Scientist: How does a small protein grip a surface where hydrophobic side chains lie among charges and exposed backbone? The target is bacterial elongation factor Tu, and the binder is a 63-residue minibinder.

Target sequence: MSSDIININAKLTLYTKENGGRETGIGTGYRPNHVMEYLPNSTDFPTTYIGQIDFEKDRIYPGETENVKIMFLRHQNIEELLKKGRIWWIHEGTRKIGEAEVLEILSE

Starting binder: MIEKAVRLPDKDDYTVAALLVKEEDGYIVILLTYDEKGKLIPNIAFVKPEYADKSFEAVEFKN

Predicted starting complex, target first:
């Protein structure tokens, strides 16, 4: 049901391998860990959010910045965090491999 | 306690399964994904009980 998904356009930047990012590119349908905040003075892994990243290119490679569509699961307490200009981080587990910026909140 | 589980089709080897887990204060939706080295990485969302089933159904991100 469309009301259970929040759609946005975002600017996604993948870090180079040298800056801690992936060795290989990603394909459309990528579902990384989305991290909105880090816990101060804690080694615990931060709260993550579930969202799928889609795009038209064949792949997005480390070091590239591309406009993407992201579908977030609505009911994970994320809606108030998704504002135009908000920046958040992309992880695979404890590895921070990129960042993203909200460009637009899409109507469903 | 795990209440539901579904195996998802691999999409570029990212997501292989989803779980709906009941906890004391709500539910957890877990996506199990592979990273580029084949390590299994969980992606976790906490949801209120009234949205648990809807959220679990939505994690295929169809459409």
């Amino acid at each position: 049901m469309s009301s259970d998904i929040i759609n946005i356009n975002a600017k996604l930047t993948l870090y180079t391998k040298e800056n801690g990012g992936r060795e290989t590119g990603i394909g459309t349908g990528y579902r990384p860990n989305h991290v909105m905040e880090y816990l101060p003075n804690s080694t615990d892994f931060p709260t993550t959010y579930i969202g799928q990243i889609d795009f038209e290119k064949d792949r997005i490679y480390p070091g590239e910045t591309e406009n993407v569509k992201i579908m977030f699961l609505r009911h994970q307490n994320i809606e108030e965090l998704l504002k135009k200009g908000r920046i958040w981080w992309i992880h695979e587990g404890t590895r921070k491999i990129g960042e993203a910026e909200v460009l637009e909140i899409l109507s469903e | 306690m795990i209440e539901k589980a579904v195996r998802l089709p691999d999409k570029d080897d990212y997501t292989v399964a989803a779980l709906l887990v009941k906890e004391e204060d709500g539910y957890i939706v877990i996506l199990l994904t592979y990273d580029e080295k084949g390590k299994l990485i969980p992606n976790i969302a906490f949801v209120k009980p009234e949205y648990a089933d809807k959220s679990f159904e939505a994690v295929e991100f169809k459409n």

Colleague: It has to cover nonpolar surface while finding partners for the polar groups it buries. All structures and outcomes here are computed, by comparing predicted interfaces, rather than measured.

Scientist: What is the expected effect of mutating the binder's Ile41 to Gln and Ser55 to Trp?

Colleague: Much weaker predicted binding, with no reliable pose. Loop residue Ile41 originally touches target Glu92 and Gly93, and helical Ser55 meets target Leu73. Tryptophan may crowd that spot, but either mutation could be responsible.

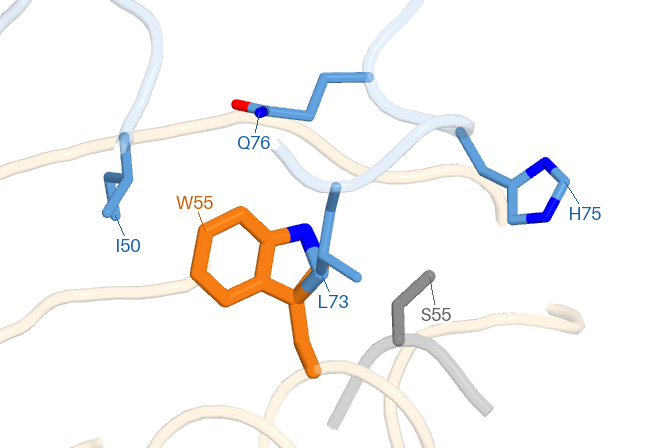
Ser55 to Trp, with the old side chain gray, the new orange, and target Ile50, Leu73, His75 and Gln76 blue. Here and below, any dashes link polar atoms that lie close in one sampled model; the text follows the consensus of the predictions, so the two can differ.

Scientist: With Leu8 to Tyr and Asp35 to Tyr, is binding poorer or stronger?

Colleague: Far poorer than the start, in the prediction. Both sit in loops: Leu8 grazes target Arg31, and Asp35 lies against target Glu92. Removing that like-charge pairing sounds helpful, but the variant finds no convincing placement, so the cause is unclear.

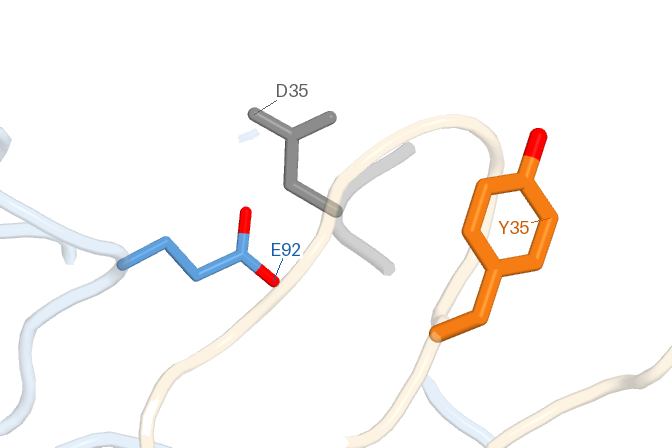
Asp35 to Tyr, overlaid on the earlier pose beside target Glu92.

Scientist: Your verdict on Leu31 to Ala, Ala58 to Met and Glu60 to Tyr?

Colleague: Unfavourable; modelled binding plunges and the pose becomes uncertain. Strand residue Leu31 rests on target Arg31 and Ile50. In the helix, Ala58 touches target Ile5, and Glu60's backbone hydrogen-bonds to Arg31. Lost packing or added bulk could explain it.

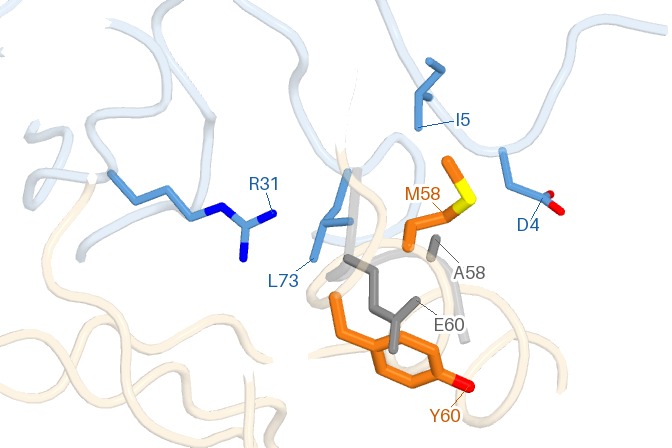
Ala58 to Met and Glu60 to Tyr, near target Ile5, Arg31 and Leu73.

Scientist: Good or bad: Tyr51 to Ser with Phe61 to Met?

Colleague: Very bad for predicted binding, leaving no trustworthy complex. Loop residue Tyr51 leans on target His75, while Phe61 nestles among target Ile5, Arg31, Ile50, Gly51, Gln52 and Met71. Removing both rings probably sacrifices that packing.

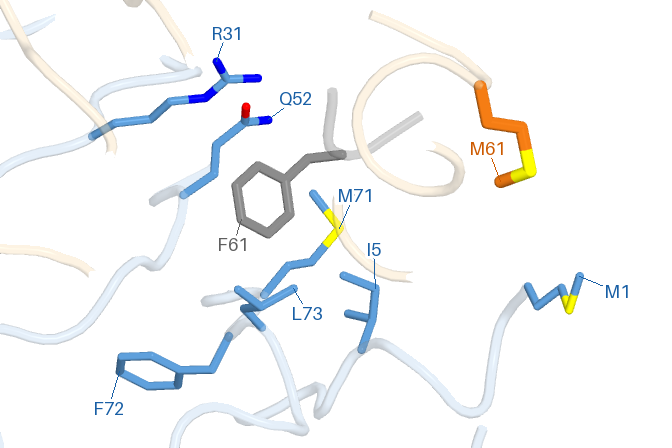
Phe61 to Met, overlaid on the earlier pose near target Ile5, Arg31 and Met71.

Scientist: Is Ala45 to Val positive, negative or null for affinity?

Colleague: Strongly negative, as computed, with no dependable pose. This strand alanine sits against target Ile50 and Gln76, apparently without room for branching. The start remains the best design so far.

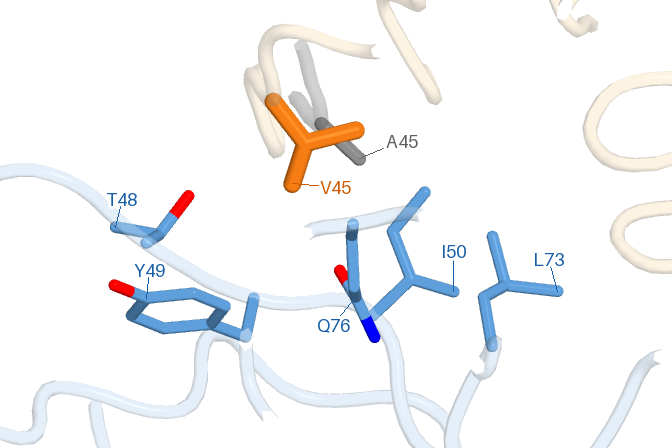
Ala45 to Val, near target Ile50 and Gln76.

Scientist: What should Asn63 to Arg do?

Colleague: It is expected to enhance binding, and is carried forward. The terminal asparagine has no steady partner, whereas arginine reaches target Asp54, forming a salt bridge that plausibly helps. Binder Lys48 also gains a backbone hydrogen bond with target His75, though binder Asn43 loses contact with target Thr48 and Ile50.

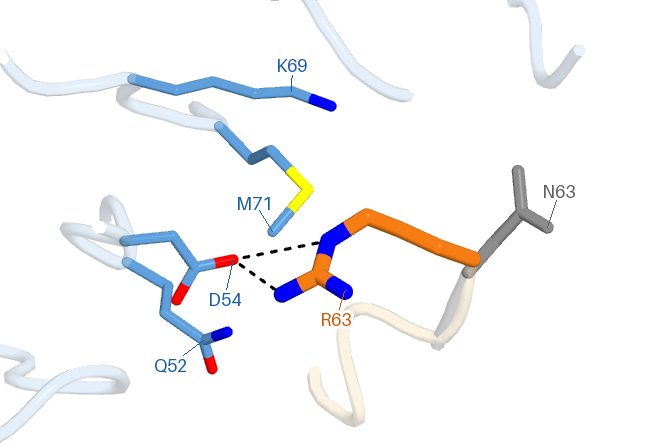
Asn63 to Arg, near target Gln52 and Asp54.

Scientist: With Glu36 to Met and Tyr51 to Gln, is binding poorer or stronger than in the best design so far?

Colleague: It is predicted to be far poorer, with placement unresolved. Loop residue Glu36 forms a salt bridge with target Arg22 and hydrogen bonds with target Glu23 and Thr24, which methionine's side chain cannot reproduce. The ring against target His75 disappears too.

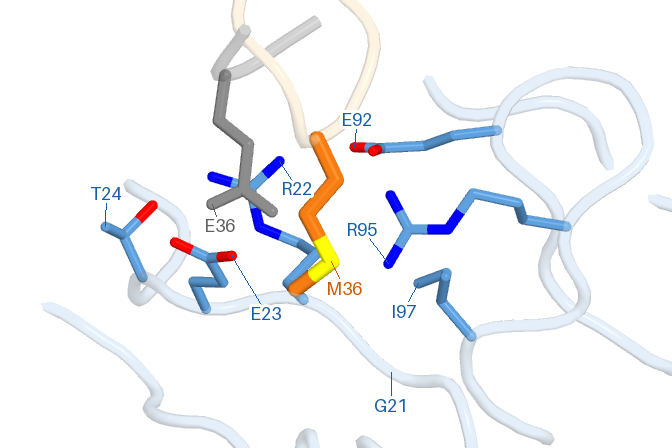
Glu36 to Met, overlaid on the earlier pose near target Arg22, Glu23 and Thr24.

Scientist: What verdict for Glu36 to Leu and Arg63 to Leu?

Colleague: Unfavourable; computed binding drops steeply and no clear pose emerges. Leucines cannot maintain the salt bridges to target Arg22 and Asp54, though this trial cannot apportion the loss.

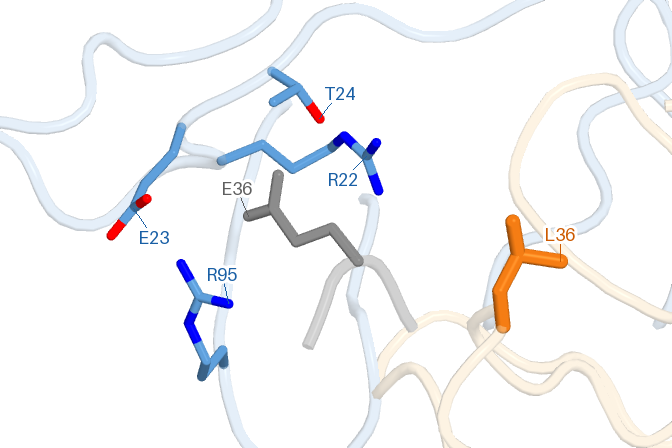
Glu36 to Leu, overlaid on the earlier pose near target Arg22 and Arg95.

Scientist: Lys11 to Asn with Lys48 to Leu: good or bad?

Colleague: Very bad for modelled binding, with no credible pose. Of these loop residues, Lys11 lacks a steady partner, and Lys48 bonds to target His75 through its backbone, as leucine also could. The contacts don't explain this one.

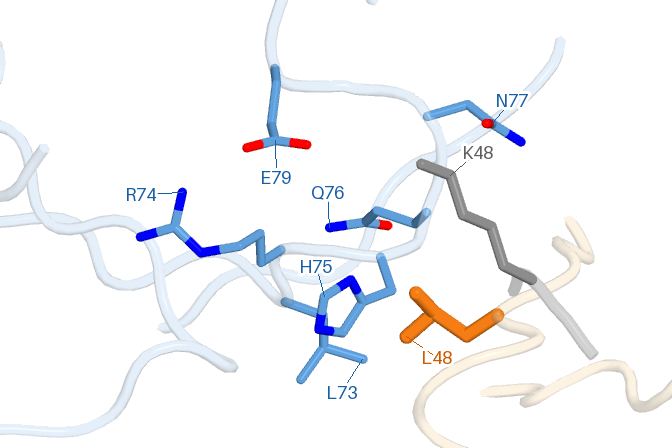
Lys48 to Leu, overlaid on the earlier pose near target His75 and Glu79.

Scientist: How do you rate Ile41 to Thr with Lys54 to Arg?

Colleague: Positive for predicted affinity, so both stay. Thr41 touches target Gly93 as well as Glu92, and adds a backbone hydrogen bond to target Asn33. Helical Arg54 keeps lysine's packing against target Asp4 and adds a salt bridge. Binder Tyr14 gains contacts while others lapse, so the credit is uncertain.

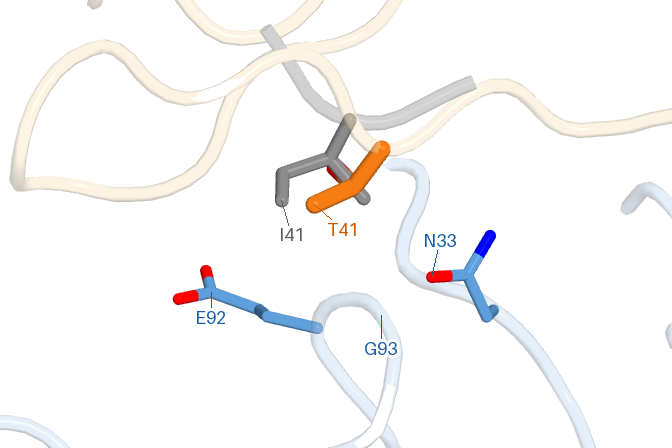
Ile41 to Thr, near target Asn33, Glu92 and Gly93.

Scientist: What effect is expected from Asp13 to Asn?

Colleague: Essentially none on predicted binding, so it is not adopted in this trial. This loop position, previously without a steady partner, now hydrogen-bonds to target Gly29's backbone. Binder Tyr14 loses hydrogen bonds to target Gly27 and Arg59, perhaps cancelling the gain.

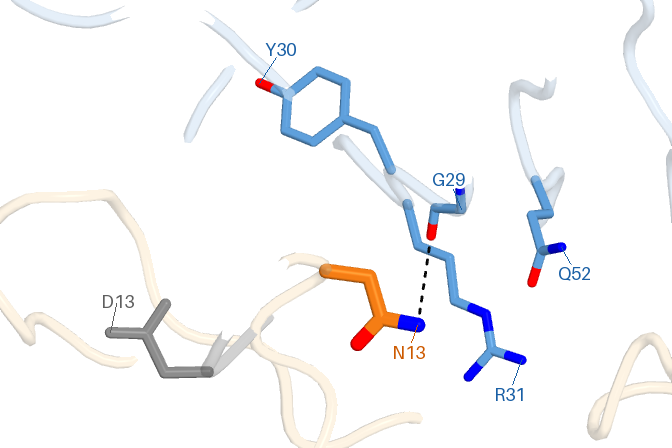
Asp13 to Asn near target Gly29 and Tyr30, with the old binder overlaid on the new pose.

Scientist: Is binding poorer or stronger with Asp13 to Asn, Asn43 to Ala and Val59 to Ala?

Colleague: Stronger, as modelled, and all three are kept. Asn13 hydrogen-bonds to the backbone of target Gly27 and Thr28. Strand residue Ala43 gives up asparagine's hydrogen bonds to target Arg31, Pro32 and Asn33, but binder Ile44 regains a backbone bond to target Thr48. Helical Ala59 still touches target Leu73. Since Asn13 alone changes little, the smaller side chains may help the binder settle.

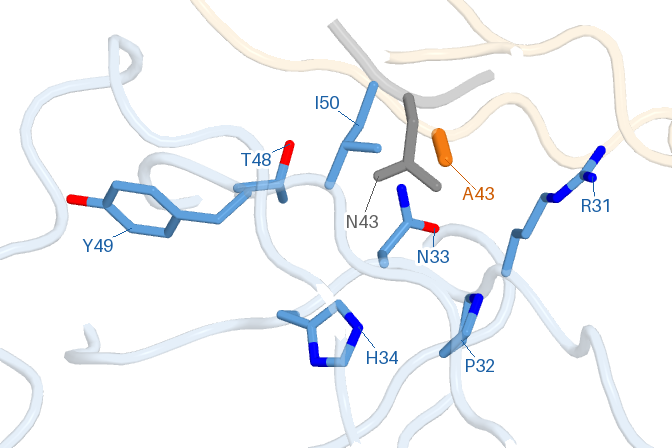
Asn43 to Ala, near target Pro32, Asn33 and Thr48.

Scientist: Your verdict on Asp10 to Ser, Ile44 to Ser and Arg54 to Thr?

Colleague: Unfavourable; predicted binding goes down. Loop position 10 loses only glancing contacts, and strand residue Ser44 adds hydrogen bonds to target Asn33 and Thr48. Thr54, however, hardly reaches target Asp4, and the lost salt bridge may outweigh those additions.

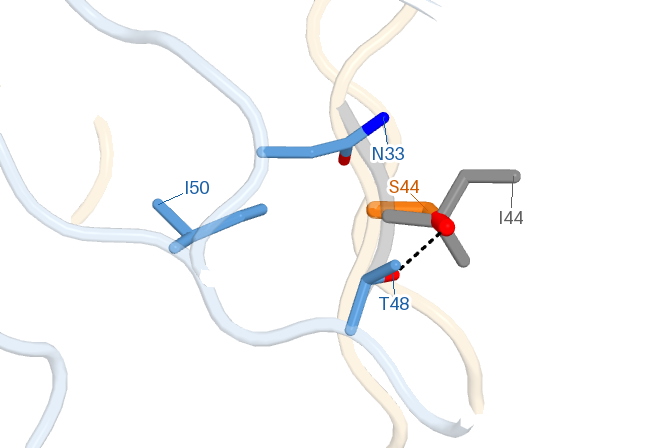
Ile44 to Ser, near target Asn33, Thr48 and Ile50.

Scientist: Good or bad: Leu31 to Ile, Ala43 to His and Lys48 to Asp?

Colleague: Very bad for computed binding. Positions 31 and 48 keep their partners. His43 adds hydrogen bonds to target Arg31 and Asn33, but binder Thr41 loses its packing and binder Pro42 its bond to Asn33. Histidine may displace that loop, though the charge reversal or altered branching could also matter.

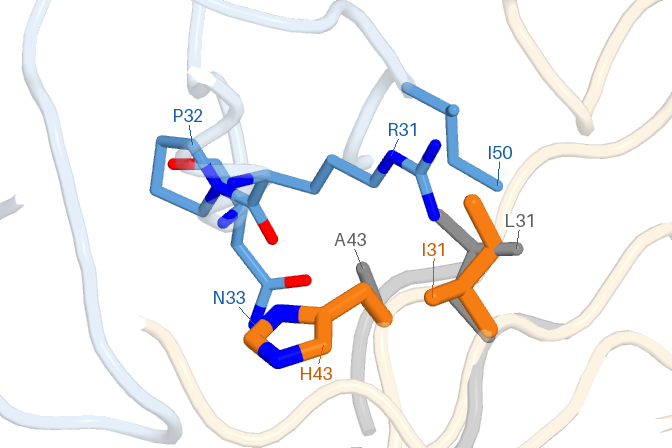
Ala43 to His and Leu31 to Ile, near target Arg31, Asn33 and Ile50.

Scientist: How do you rate Leu8 to Phe, Ala58 to Ile and Phe61 to Leu?

Colleague: Strongly negative for predicted affinity, without a settled pose. Bulk grows beside target Arg31 and Ile5, while leucine probably cannot cover the patch beneath Phe61's ring. These effects cannot be separated.

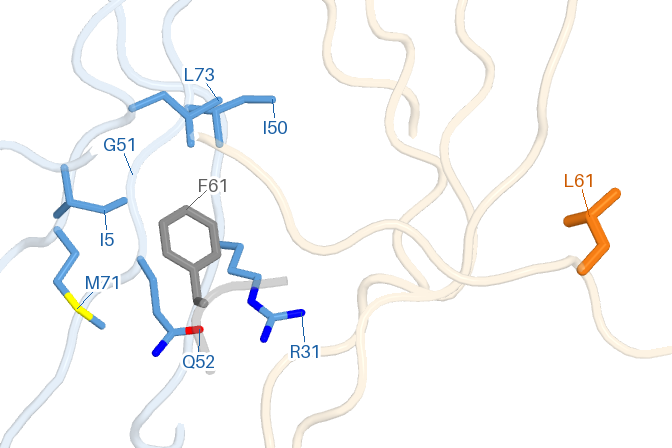
Phe61 to Leu, overlaid on the earlier pose near target Ile5, Ile50 and Met71.

Scientist: What is expected of Pro42 to Gln?

Colleague: It is expected to diminish binding greatly, leaving the arrangement uncertain. Pro42's backbone hydrogen-bonds to target Asn33, and its rigid ring may hold the loop in position for that.

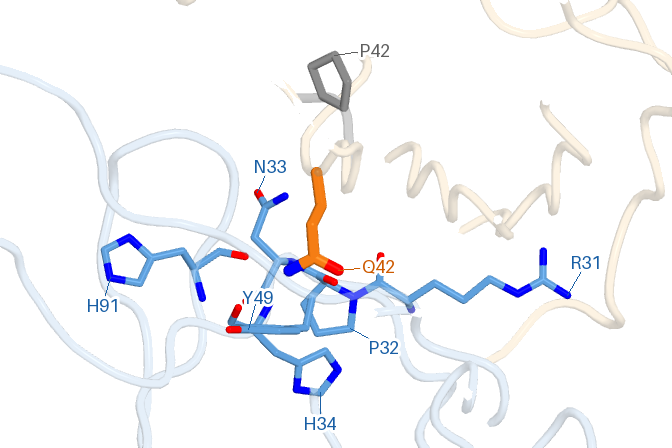
Pro42 to Gln, overlaid on the earlier pose near target Pro32 and Asn33.

Scientist: Which design is best overall?

Colleague: The one combining Asp13 to Asn, Ile41 to Thr, Asn43 to Ala, Lys54 to Arg, Val59 to Ala and Asn63 to Arg. It has a confidently modelled interface and is predicted to bind far better than the start.

Final binder: MIEKAVRLPDKDNYTVAALLVKEEDGYIVILLTYDEKGKLTPAIAFVKPEYADRSFEAAEFKR

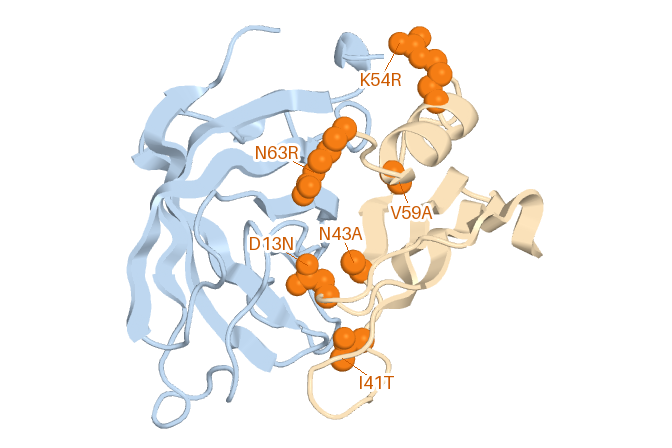
The final complex, with the target pale blue, the binder pale orange and mutated side chains as orange spheres.

Scientist: So what does this target want from a binder?

Colleague: The predictions favor a nonpolar centre, with binder Val29, Leu31, Ala45 and aromatic Phe61 around target Ile50, and alanines 58 and 59 against target Ile5 and Leu73.

Around it, they favor matched partners: acidic Glu36 for target Arg22 and Arg95, basic Arg54 for target Asp4, Asn13 for exposed target backbone, and Tyr51's ring for target His75. Arg63 helps when introduced, although its salt bridge is absent from the final model.

They also favor a small residue at 43, between the backbone bonds from binder Pro42 and Ile44 to target Asn33 and Thr48. The clearest things to avoid are valine at 45 and glutamine at 42, each tested alone. Combined mutations also caution against removing interface rings or salt bridges, or assuming that extra hydrogen bonds improve a design.